The target was a DUF3140 domain-containing protein from Actinomycetes, possibly one domain of a longer chain. Its site was a largely acidic surface of helices and loops, and the binder was an antibody Fv.

Target sequence: MAESHVSDELWEEFHAVVNMTSRELADWMVVEASDGGTAVAPDSPELEVGEQVVQILGKRRTDLTPDDIDTMRHVVEQVRTVRGDEPEPEAYDDDVRRMLMSFGHDPLKPAEA

Starting design: VH: QVQLQQSRAELARPGASVKMSCKASGYTSTSFSIQWVKQRPGQALEWIGYIRAGSGSTKNNQKFKDKATLTADKSSSTAYMQLSSLTSDDSAVYYCARGPGPYSYWGQGTTLTVSS VL: DIVLTQSPAILSVTPGDSVSLSCRASQSVDFLIHWYQQRSHESPRLLITYADYRVSGIPSRFSGNGSGTDFTLNINSVETEDFGMYFCQQSHNNLTTFGGGTKLEIK

Backbone model:
Amino acid sequence: MAESHVSDELWEEFHAVVNMTSRELADWMVVEASDGGTAVAPDSPELEVGEQVVQILGKRRTDLTPDDIDTMRHVVEQVRTVRGDEPEPEAYDDDVRRMLMSFGHDPLKPAEA
Amino acid sequence: QVQLQQSRAELARPGASVKMSCKASGYTSTSFSIQWVKQRPGQALEWIGYIRAGSGSTKNNQKFKDKATLTADKSSSTAYMQLSSLTSDDSAVYYCARGPGPYSYWGQGTTLTVSS
Amino acid sequence: DIVLTQSPAILSVTPGDSVSLSCRASQSVDFLIHWYQQRSHESPRLLITYADYRVSGIPSRFSGNGSGTDFTLNINSVETEDFGMYFCQQSHNNLTTFGGGTKLEIK
Repeated sequence: MAESHVSDELWEEFHAVVNMTSRELADWMVVEASDGGTAVAPDSPELEVGEQVVQILGKRRTDLTPDDIDTMRHVVEQVRTVRGDEPEPEAYDDDVRRMLMSFGHDPLKPAEA
Repeated sequence: QVQLQQSRAELARPGASVKMSCKASGYTSTSFSIQWVKQRPGQALEWIGYIRAGSGSTKNNQKFKDKATLTADKSSSTAYMQLSSLTSDDSAVYYCARGPGPYSYWGQGTTLTVSS
Repeated sequence: DIVLTQSPAILSVTPGDSVSLSCRASQSVDFLIHWYQQRSHESPRLLITYADYRVSGIPSRFSGNGSGTDFTLNINSVETEDFGMYFCQQSHNNLTTFGGGTKLEIK
């Protein structure tokens, strides 16, 4: 039996930065791939990570694999690197927003009150 | 554009081993996985396992854990599958595909024939 | 492991007929079902992803629906090029699985 040991810290960070539902993310990826958008090309690294995030969001915490945990870490790092410490976005370049959404993060979604 | 080019058809004797390849082009991400699938003539698709290109981590269907060994060479963007202790039941077409999620790109398949 | 059961195994039709192919999962896979077409001597081709989204370039006569455990691929007005095998695949759990397939053949 394989065990998954996602830390509470990573679990909380991931679900803080991933603010799209799995359905919203799947829909976004399908639209972006069909639309021929320039921010995220078909089969780009961002779309592949997004497919992994959709799967992660559908799993129980105890079913997460070591590969899933690596993906969660990568997502947190990428969102933090691109967005930094900004509490609220003022405005985002459309290309930057599209890239972040492929990781499950919409920077223009309101923060929870 | 992502393309998956598989190695040529193989003819082998029972008890031998073969190693087939799947070369990915148009992508270098460490997050993607190469999936391997078996299909015997007129039969359904069977998932064998995957390898994650960047880390080299693998997962096999339990049915194939002693049959198939998955490796990769990052410098050439090529995934490999070695099948050991061949029997006639191993005669099939073997596909590589790009996952996770939906398998949006498939190789052309490598036919393996195991005969005495 | 999640088992996908496709029915019927063989579907014999005349071009112009409309058909529905079933895929049933042994436990919920949410919306994480994908449909493939495989013509003779070809690799599978993705038709429908995430239960109901038709992939770019796939004819509008193909559609999918369902969620949870029961999924359907619909082909309205079958054309001669549509004959072949159809498979469903789930991407929900750690071990991907395929259904046994439905062969669509000319009556």

All structures and changes in binding described here were computed by a model, and none was measured. Binder residues carry H: for the heavy chain or L: for the light, numbered sequentially along each chain; target residues have no prefix.

At the start, the light chain met the target helix bearing Ser22, Arg23, Ala26 and Val30. CDR-H1 lay along the loop around Asp43, CDR-H3 rested on Glu48, Glu51 and Gln52, and CDR-H2 reached Asp67.

The first variant put leucine in place of H:Ser55 and proline in place of each of H:Gly101, H:Tyr105 and L:Asp52. Predicted affinity was about the same, so the starting design remained the running best. H:Tyr105 had rested against Asp43 and L:Asp52 had formed a salt bridge with Arg23; the prolines kept neither contact. Those losses may have mattered little, or been offset by H:Arg98 settling against Glu48.

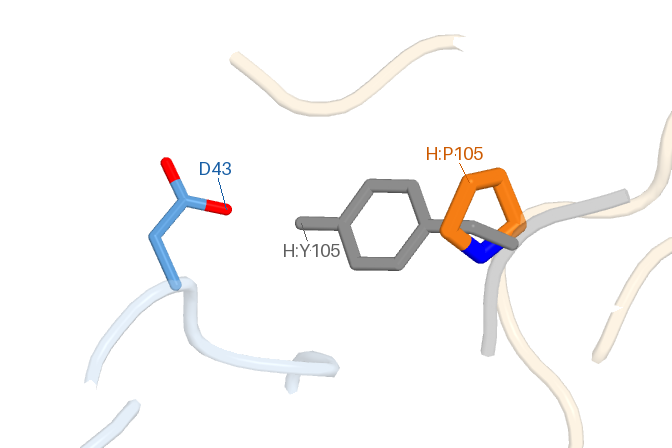
Proline in place of H:Tyr105 near Asp43, with the old side chain gray, the new one orange and the target's residues blue. Throughout, dashed lines are the polar contacts of just the one model drawn; the discussion ignores those that don't recur across predictions.

Next came leucine in place of H:Pro100, aspartate in place of H:Ser104, histidine in place of L:Tyr53 and tyrosine in place of L:Ser91. Predicted affinity was higher, and all four were carried forward. In a shifted pose, L:His53 traded the tyrosine's hydrogen bond to Ser34 for bonds to Arg23 and Asp27, plausible for a ring that can both donate and accept. L:Tyr91 lay against Gln55 and, along with L:Tyr50, hydrogen-bonded to Glu51. H:Leu100 covered Glu48 and Gln52 as proline had, while H:Asp104 made no lasting contact. No single substitution could be credited.

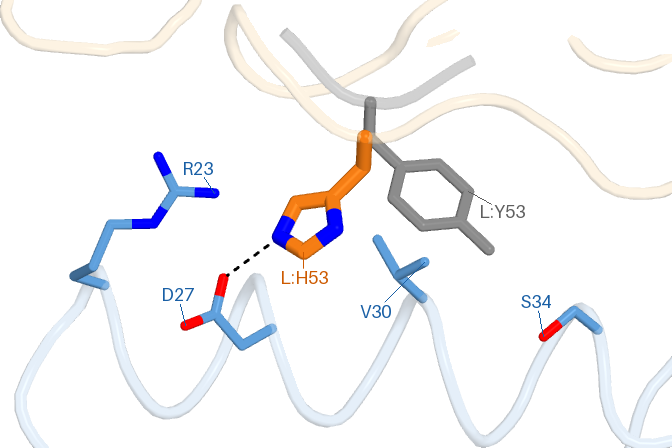
Histidine in place of L:Tyr53, with Arg23, Asp27, Val30 and Ser34.

With tyrosine in place of H:Pro102 and leucine in place of L:Phe31, predicted affinity was far lower than the running best's. The phenylalanine had covered Ser22, Arg23 and Ala26, whereas the proline only grazed Glu51. The variant could not be placed reliably, so harm from losing that flat ring was only an inference.

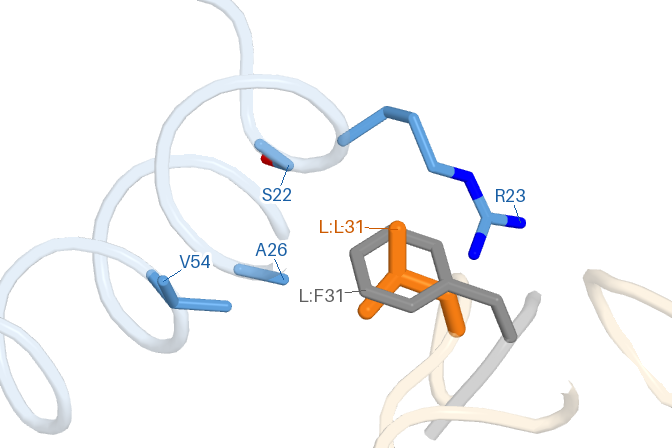
Leucine in place of L:Phe31, with Ser22, Arg23, Ala26 and Val54.

Another variant combined leucine in place of H:Ser57, glutamine in place of H:Arg98, methionine in place of L:Phe31 and alanine in place of L:Leu32. It too had much lower predicted affinity, and its pose was uncertain. Besides the ring, it removed the serine that hydrogen-bonded to Asp67 and the arginine that bonded to the Pro42 backbone. Any of these could have contributed.

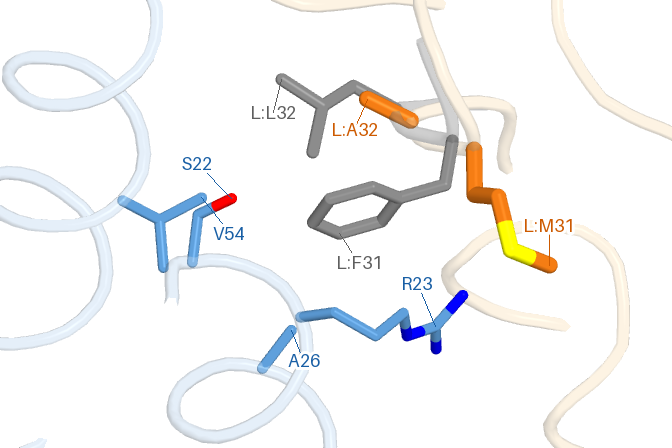
Methionine in place of L:Phe31 and alanine in place of L:Leu32, laid onto the earlier pose near Ser22, Arg23, Ala26 and Val54.

Phenylalanine in place of H:Tyr27, with glutamate in place of H:Gly101, lowered predicted affinity. H:Phe27 still leaned on Asp43, and H:Glu101 hydrogen-bonded to Gln55, but the bonds from L:Tyr50 to Glu51 and from L:Asn94 to Gln55 disappeared. An added carboxylate near Glu51 may have cost more than its new bond returned.

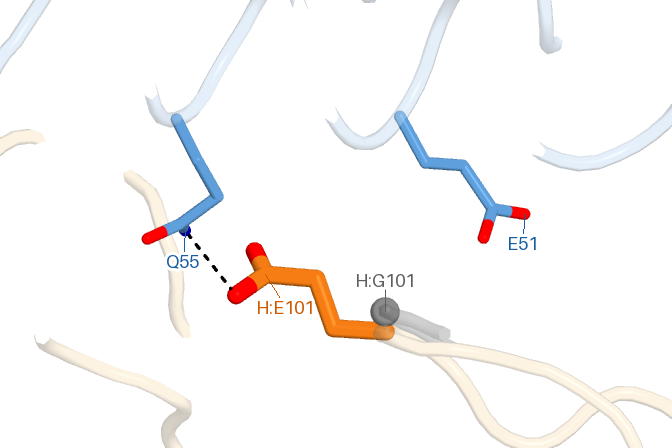
Glutamate in place of H:Gly101, with Glu51 and Gln55.

Tryptophan in place of H:Ser31 and glutamate in place of H:Ser33 left predicted affinity essentially unchanged, and neither was kept. Where H:Ser31 had touched Pro45, the large indole reached Val49 and His74. H:Glu33 lost the serine's hydrogen bonds to Glu48, but H:Tyr27 and H:Ser29 bonded to that carboxylate instead, perhaps compensating.

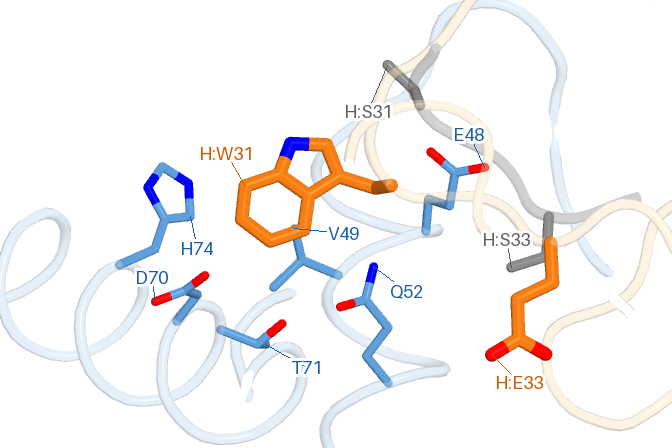
Tryptophan in place of H:Ser31 and glutamate in place of H:Ser33 near Glu48, Val49 and His74, with the old binder laid onto the new pose.

The next variant carried aspartate in place of H:Ser31, phenylalanine in place of H:Arg52, valine in place of L:Phe31 and asparagine in place of L:His53. Predicted affinity fell steeply, and no dependable pose emerged. The replaced residues had touched Pro45, Gln52 and the Arg23 helix, so much of the interface was disturbed at once. Adding an acid while removing an arginine probably also suited this acidic site poorly.

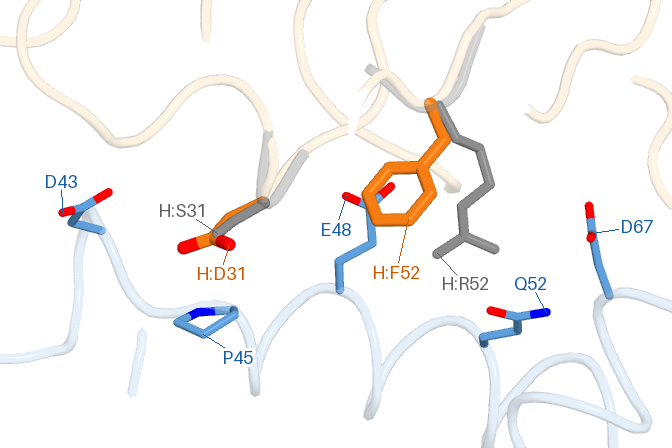
Phenylalanine in place of H:Arg52 and aspartate in place of H:Ser31, laid onto the earlier pose near Pro45, Gln52 and Asp67.

Tyrosine in place of H:Ser31, histidine in place of H:Arg98, asparagine in place of L:Tyr50 and leucine in place of L:Tyr91 also gave far lower predicted affinity. Both light-chain tyrosines had hydrogen-bonded to Glu51, with L:Tyr50 also lying over Ala26 and Val30. Shorter side chains may have been unable to supply that mix of reach and surface, though the pose was too uncertain to tell.

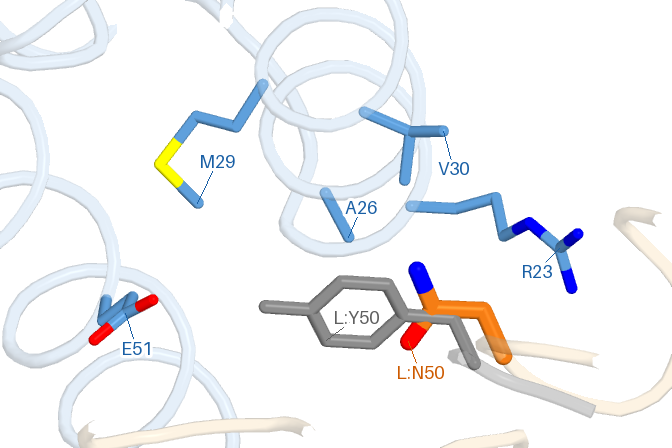
Asparagine in place of L:Tyr50, with Arg23, Ala26, Val30 and Glu51.

Asparagine in place of H:Ser33 was then combined with serine in place of both H:Leu100 and L:Asp52, and tyrosine in place of L:His53. Predicted affinity held about level, and the running best stood. H:Ser100 replaced leucine's packing with hydrogen bonds to Glu48, Gln52 and Gln55, and H:Asn33 kept a backbone bond to Glu48. However, Arg23 lost its salt bridge and its bond to the histidine, so gains and losses may have cancelled.

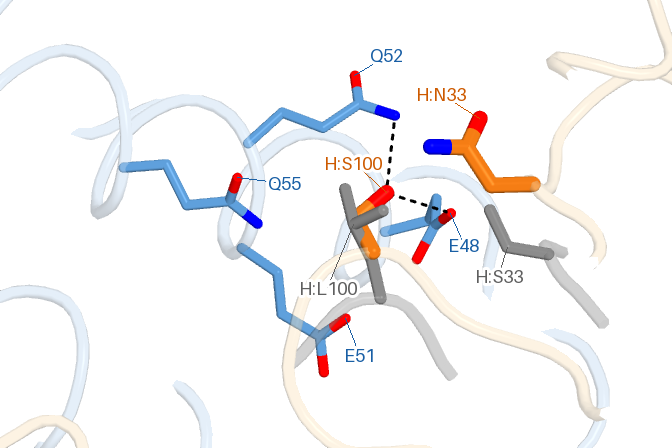
Serine in place of H:Leu100 and asparagine in place of H:Ser33, with Glu48, Glu51, Gln52 and Gln55.

With arginine in place of H:Leu100 and histidine in place of L:Asn94, predicted affinity was much lower. The arginine formed a salt bridge with Asp67, and the histidine bonded to Asp68 instead of Gln55 and Lys59. Meanwhile H:Ser57 let go of Asp67, and L:Tyr50 lost its bond to Glu51. Even a complementary charge apparently could not make up for the disturbed network.

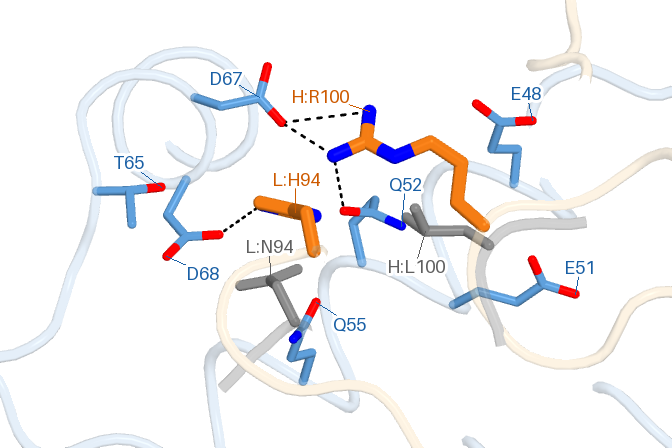
Arginine in place of H:Leu100 and histidine in place of L:Asn94, with Glu48, Gln52, Asp67 and Asp68.

A further variant had tyrosine in place of H:Phe32, arginine in place of H:Gly101, valine in place of H:Pro102 and phenylalanine in place of L:His92. Its predicted affinity was lower. H:Arg101 paired with Glu51 and L:Phe92 met Gln55 and Lys59, but the pose moved, leaving H:Tyr32 against Val40, Ala41 and Pro42. H:Ser33 switched from Glu48 to Asp43, and H:Arg52 lost its bond to Gln52. That rearrangement may have outweighed the new contacts.

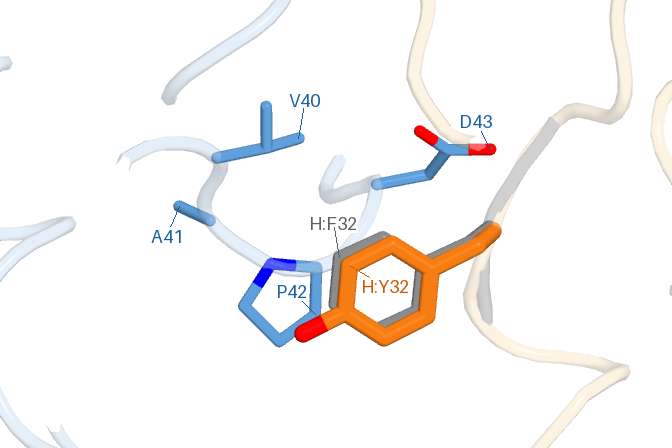
Tyrosine in place of H:Phe32 near Val40, Ala41, Pro42 and Asp43, with the old binder laid onto the new pose.

Valine in place of H:Thr28, glutamine in place of H:Arg98, lysine in place of H:Gly99 and aspartate in place of H:Pro102 sharply lowered predicted affinity. The lysine gained a salt bridge with Glu51, and the aspartate bonded to Ser34. Gone, though, were the hydrogen bonds from H:Thr28 to Asp43 and from H:Arg98 to the Pro42 backbone, suggesting that the hold on this loop mattered.

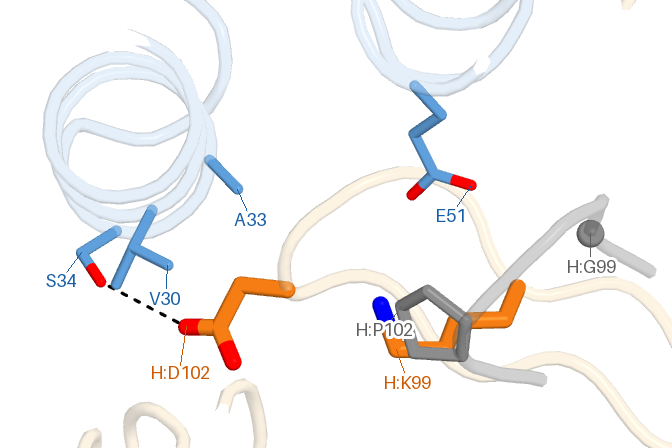
Aspartate in place of H:Pro102 and lysine in place of H:Gly99 near Ser34 and Glu51, with the old binder laid onto the new pose.

For valine in place of L:Phe31 together with threonine in place of L:Ser56, predicted affinity was far lower. The serine had touched Ser34, and threonine was a modest change, so suspicion fell on valine, probably too short to span Ser22, Arg23 and Ala26. No trustworthy pose was available to confirm this.

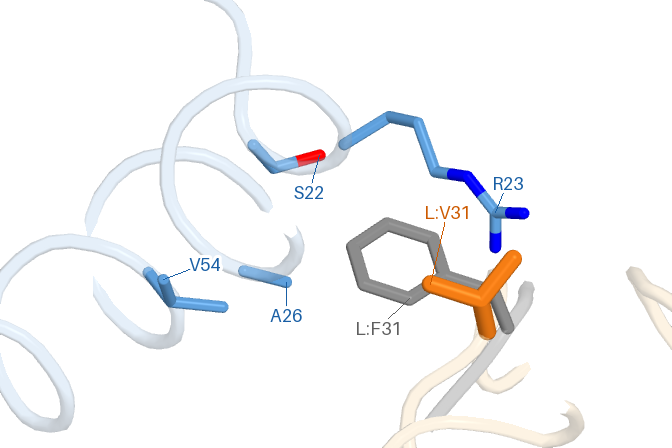
Valine in place of L:Phe31, with Ser22, Arg23, Ala26 and Val54.

Tyrosine in place of H:Phe32 together with serine in place of H:Leu100 gave higher predicted affinity, making this the running best. The phenylalanine had only brushed the target, whereas H:Tyr32 hydrogen-bonded to the Ser44 backbone and pressed against Glu48. H:Ser100 bonded to Glu48 and Gln52 through its hydroxyl, and to Glu48 and Gln55 through its backbone. H:Tyr50 and H:Arg52 also gained bonds to Asp67. Hydroxyls plausibly suited this polar patch, but each substitution had appeared earlier without a net gain, so their value seemed to depend on the accompanying changes.

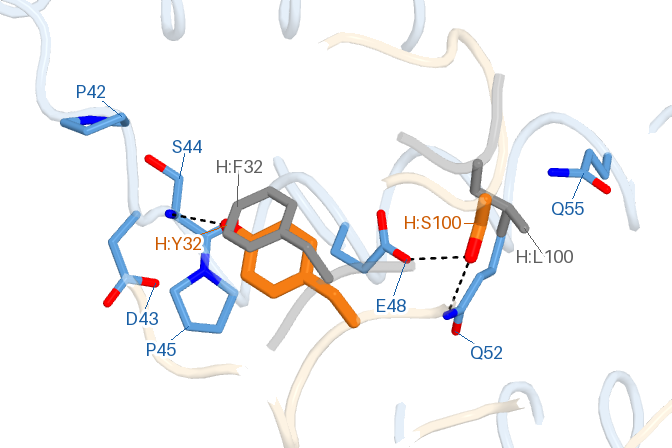
Serine in place of H:Leu100 and tyrosine in place of H:Phe32, with Ser44, Glu48, Gln52 and Gln55.

That design then received threonine in place of H:Tyr32, asparagine in place of H:Gly99, glycine in place of L:Asp30 and isoleucine in place of L:Phe31. Predicted affinity dropped a long way, and none was kept. H:Gly99 and L:Asp30 had made little or no contact, so the missing aromatic rings were the likelier cause, although the variant's placement was unresolved.

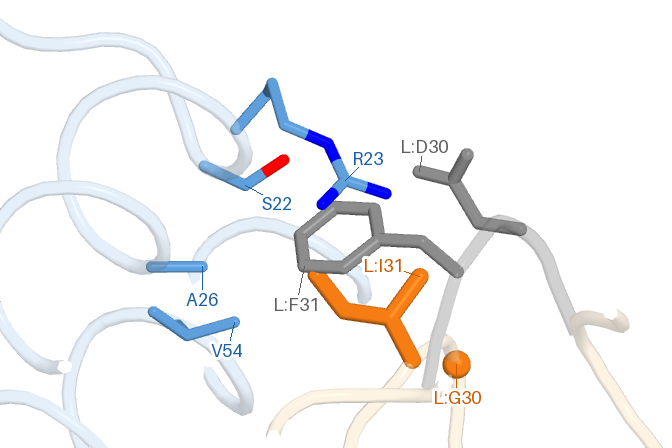
Isoleucine in place of L:Phe31 and glycine in place of L:Asp30, with Ser22, Arg23, Ala26 and Val54.

The overall best design differed from the start by H:Tyr32, H:Ser100, H:Asp104, L:His53 and L:Tyr91. Its predicted affinity was far higher than the starting design's, and its interface was modelled with confidence.

Final design: VH: QVQLQQSRAELARPGASVKMSCKASGYTSTSYSIQWVKQRPGQALEWIGYIRAGSGSTKNNQKFKDKATLTADKSSSTAYMQLSSLTSDDSAVYYCARGSGPYDYWGQGTTLTVSS VL: DIVLTQSPAILSVTPGDSVSLSCRASQSVDFLIHWYQQRSHESPRLLITYADHRVSGIPSRFSGNGSGTDFTLNINSVETEDFGMYFCQQYHNNLTTFGGGTKLEIK

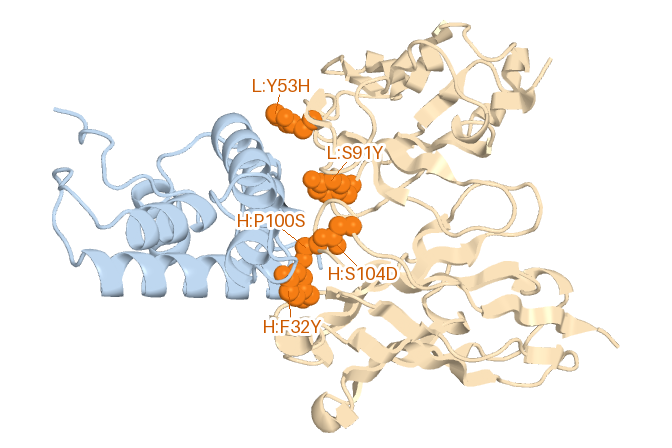
The whole final complex, with the target pale blue, the binder pale orange and the side chains that differ from the start as orange spheres.

Taken together, the predictions favored aromatic residues on the light chain: L:Phe31 over Ser22, Arg23 and Ala26, L:His53 between Arg23 and Asp27, and L:Tyr50 and L:Tyr91 by Glu51 and Gln55. On the heavy chain they favored hydrogen-bonding side chains: H:Thr28, H:Tyr32 and H:Arg98 along the loop from Pro42 to Ser44, the small H:Ser33 and H:Ser100 at Glu48, and H:Tyr50, H:Arg52 and H:Ser57 around Asp67. The salt bridge from L:Asp52 appeared more negotiable.

The predictions weighed most consistently against a non-aromatic replacement for L:Phe31, since every variant with leucine, methionine, valine or isoleucine there had far lower computed affinity. They also disfavored variants that replaced H:Arg98 or H:Pro102, or put long charged side chains at heavy-chain positions 99 to 101, even when a salt bridge formed. Because substitutions always came in groups, each of these preferences remained an inference.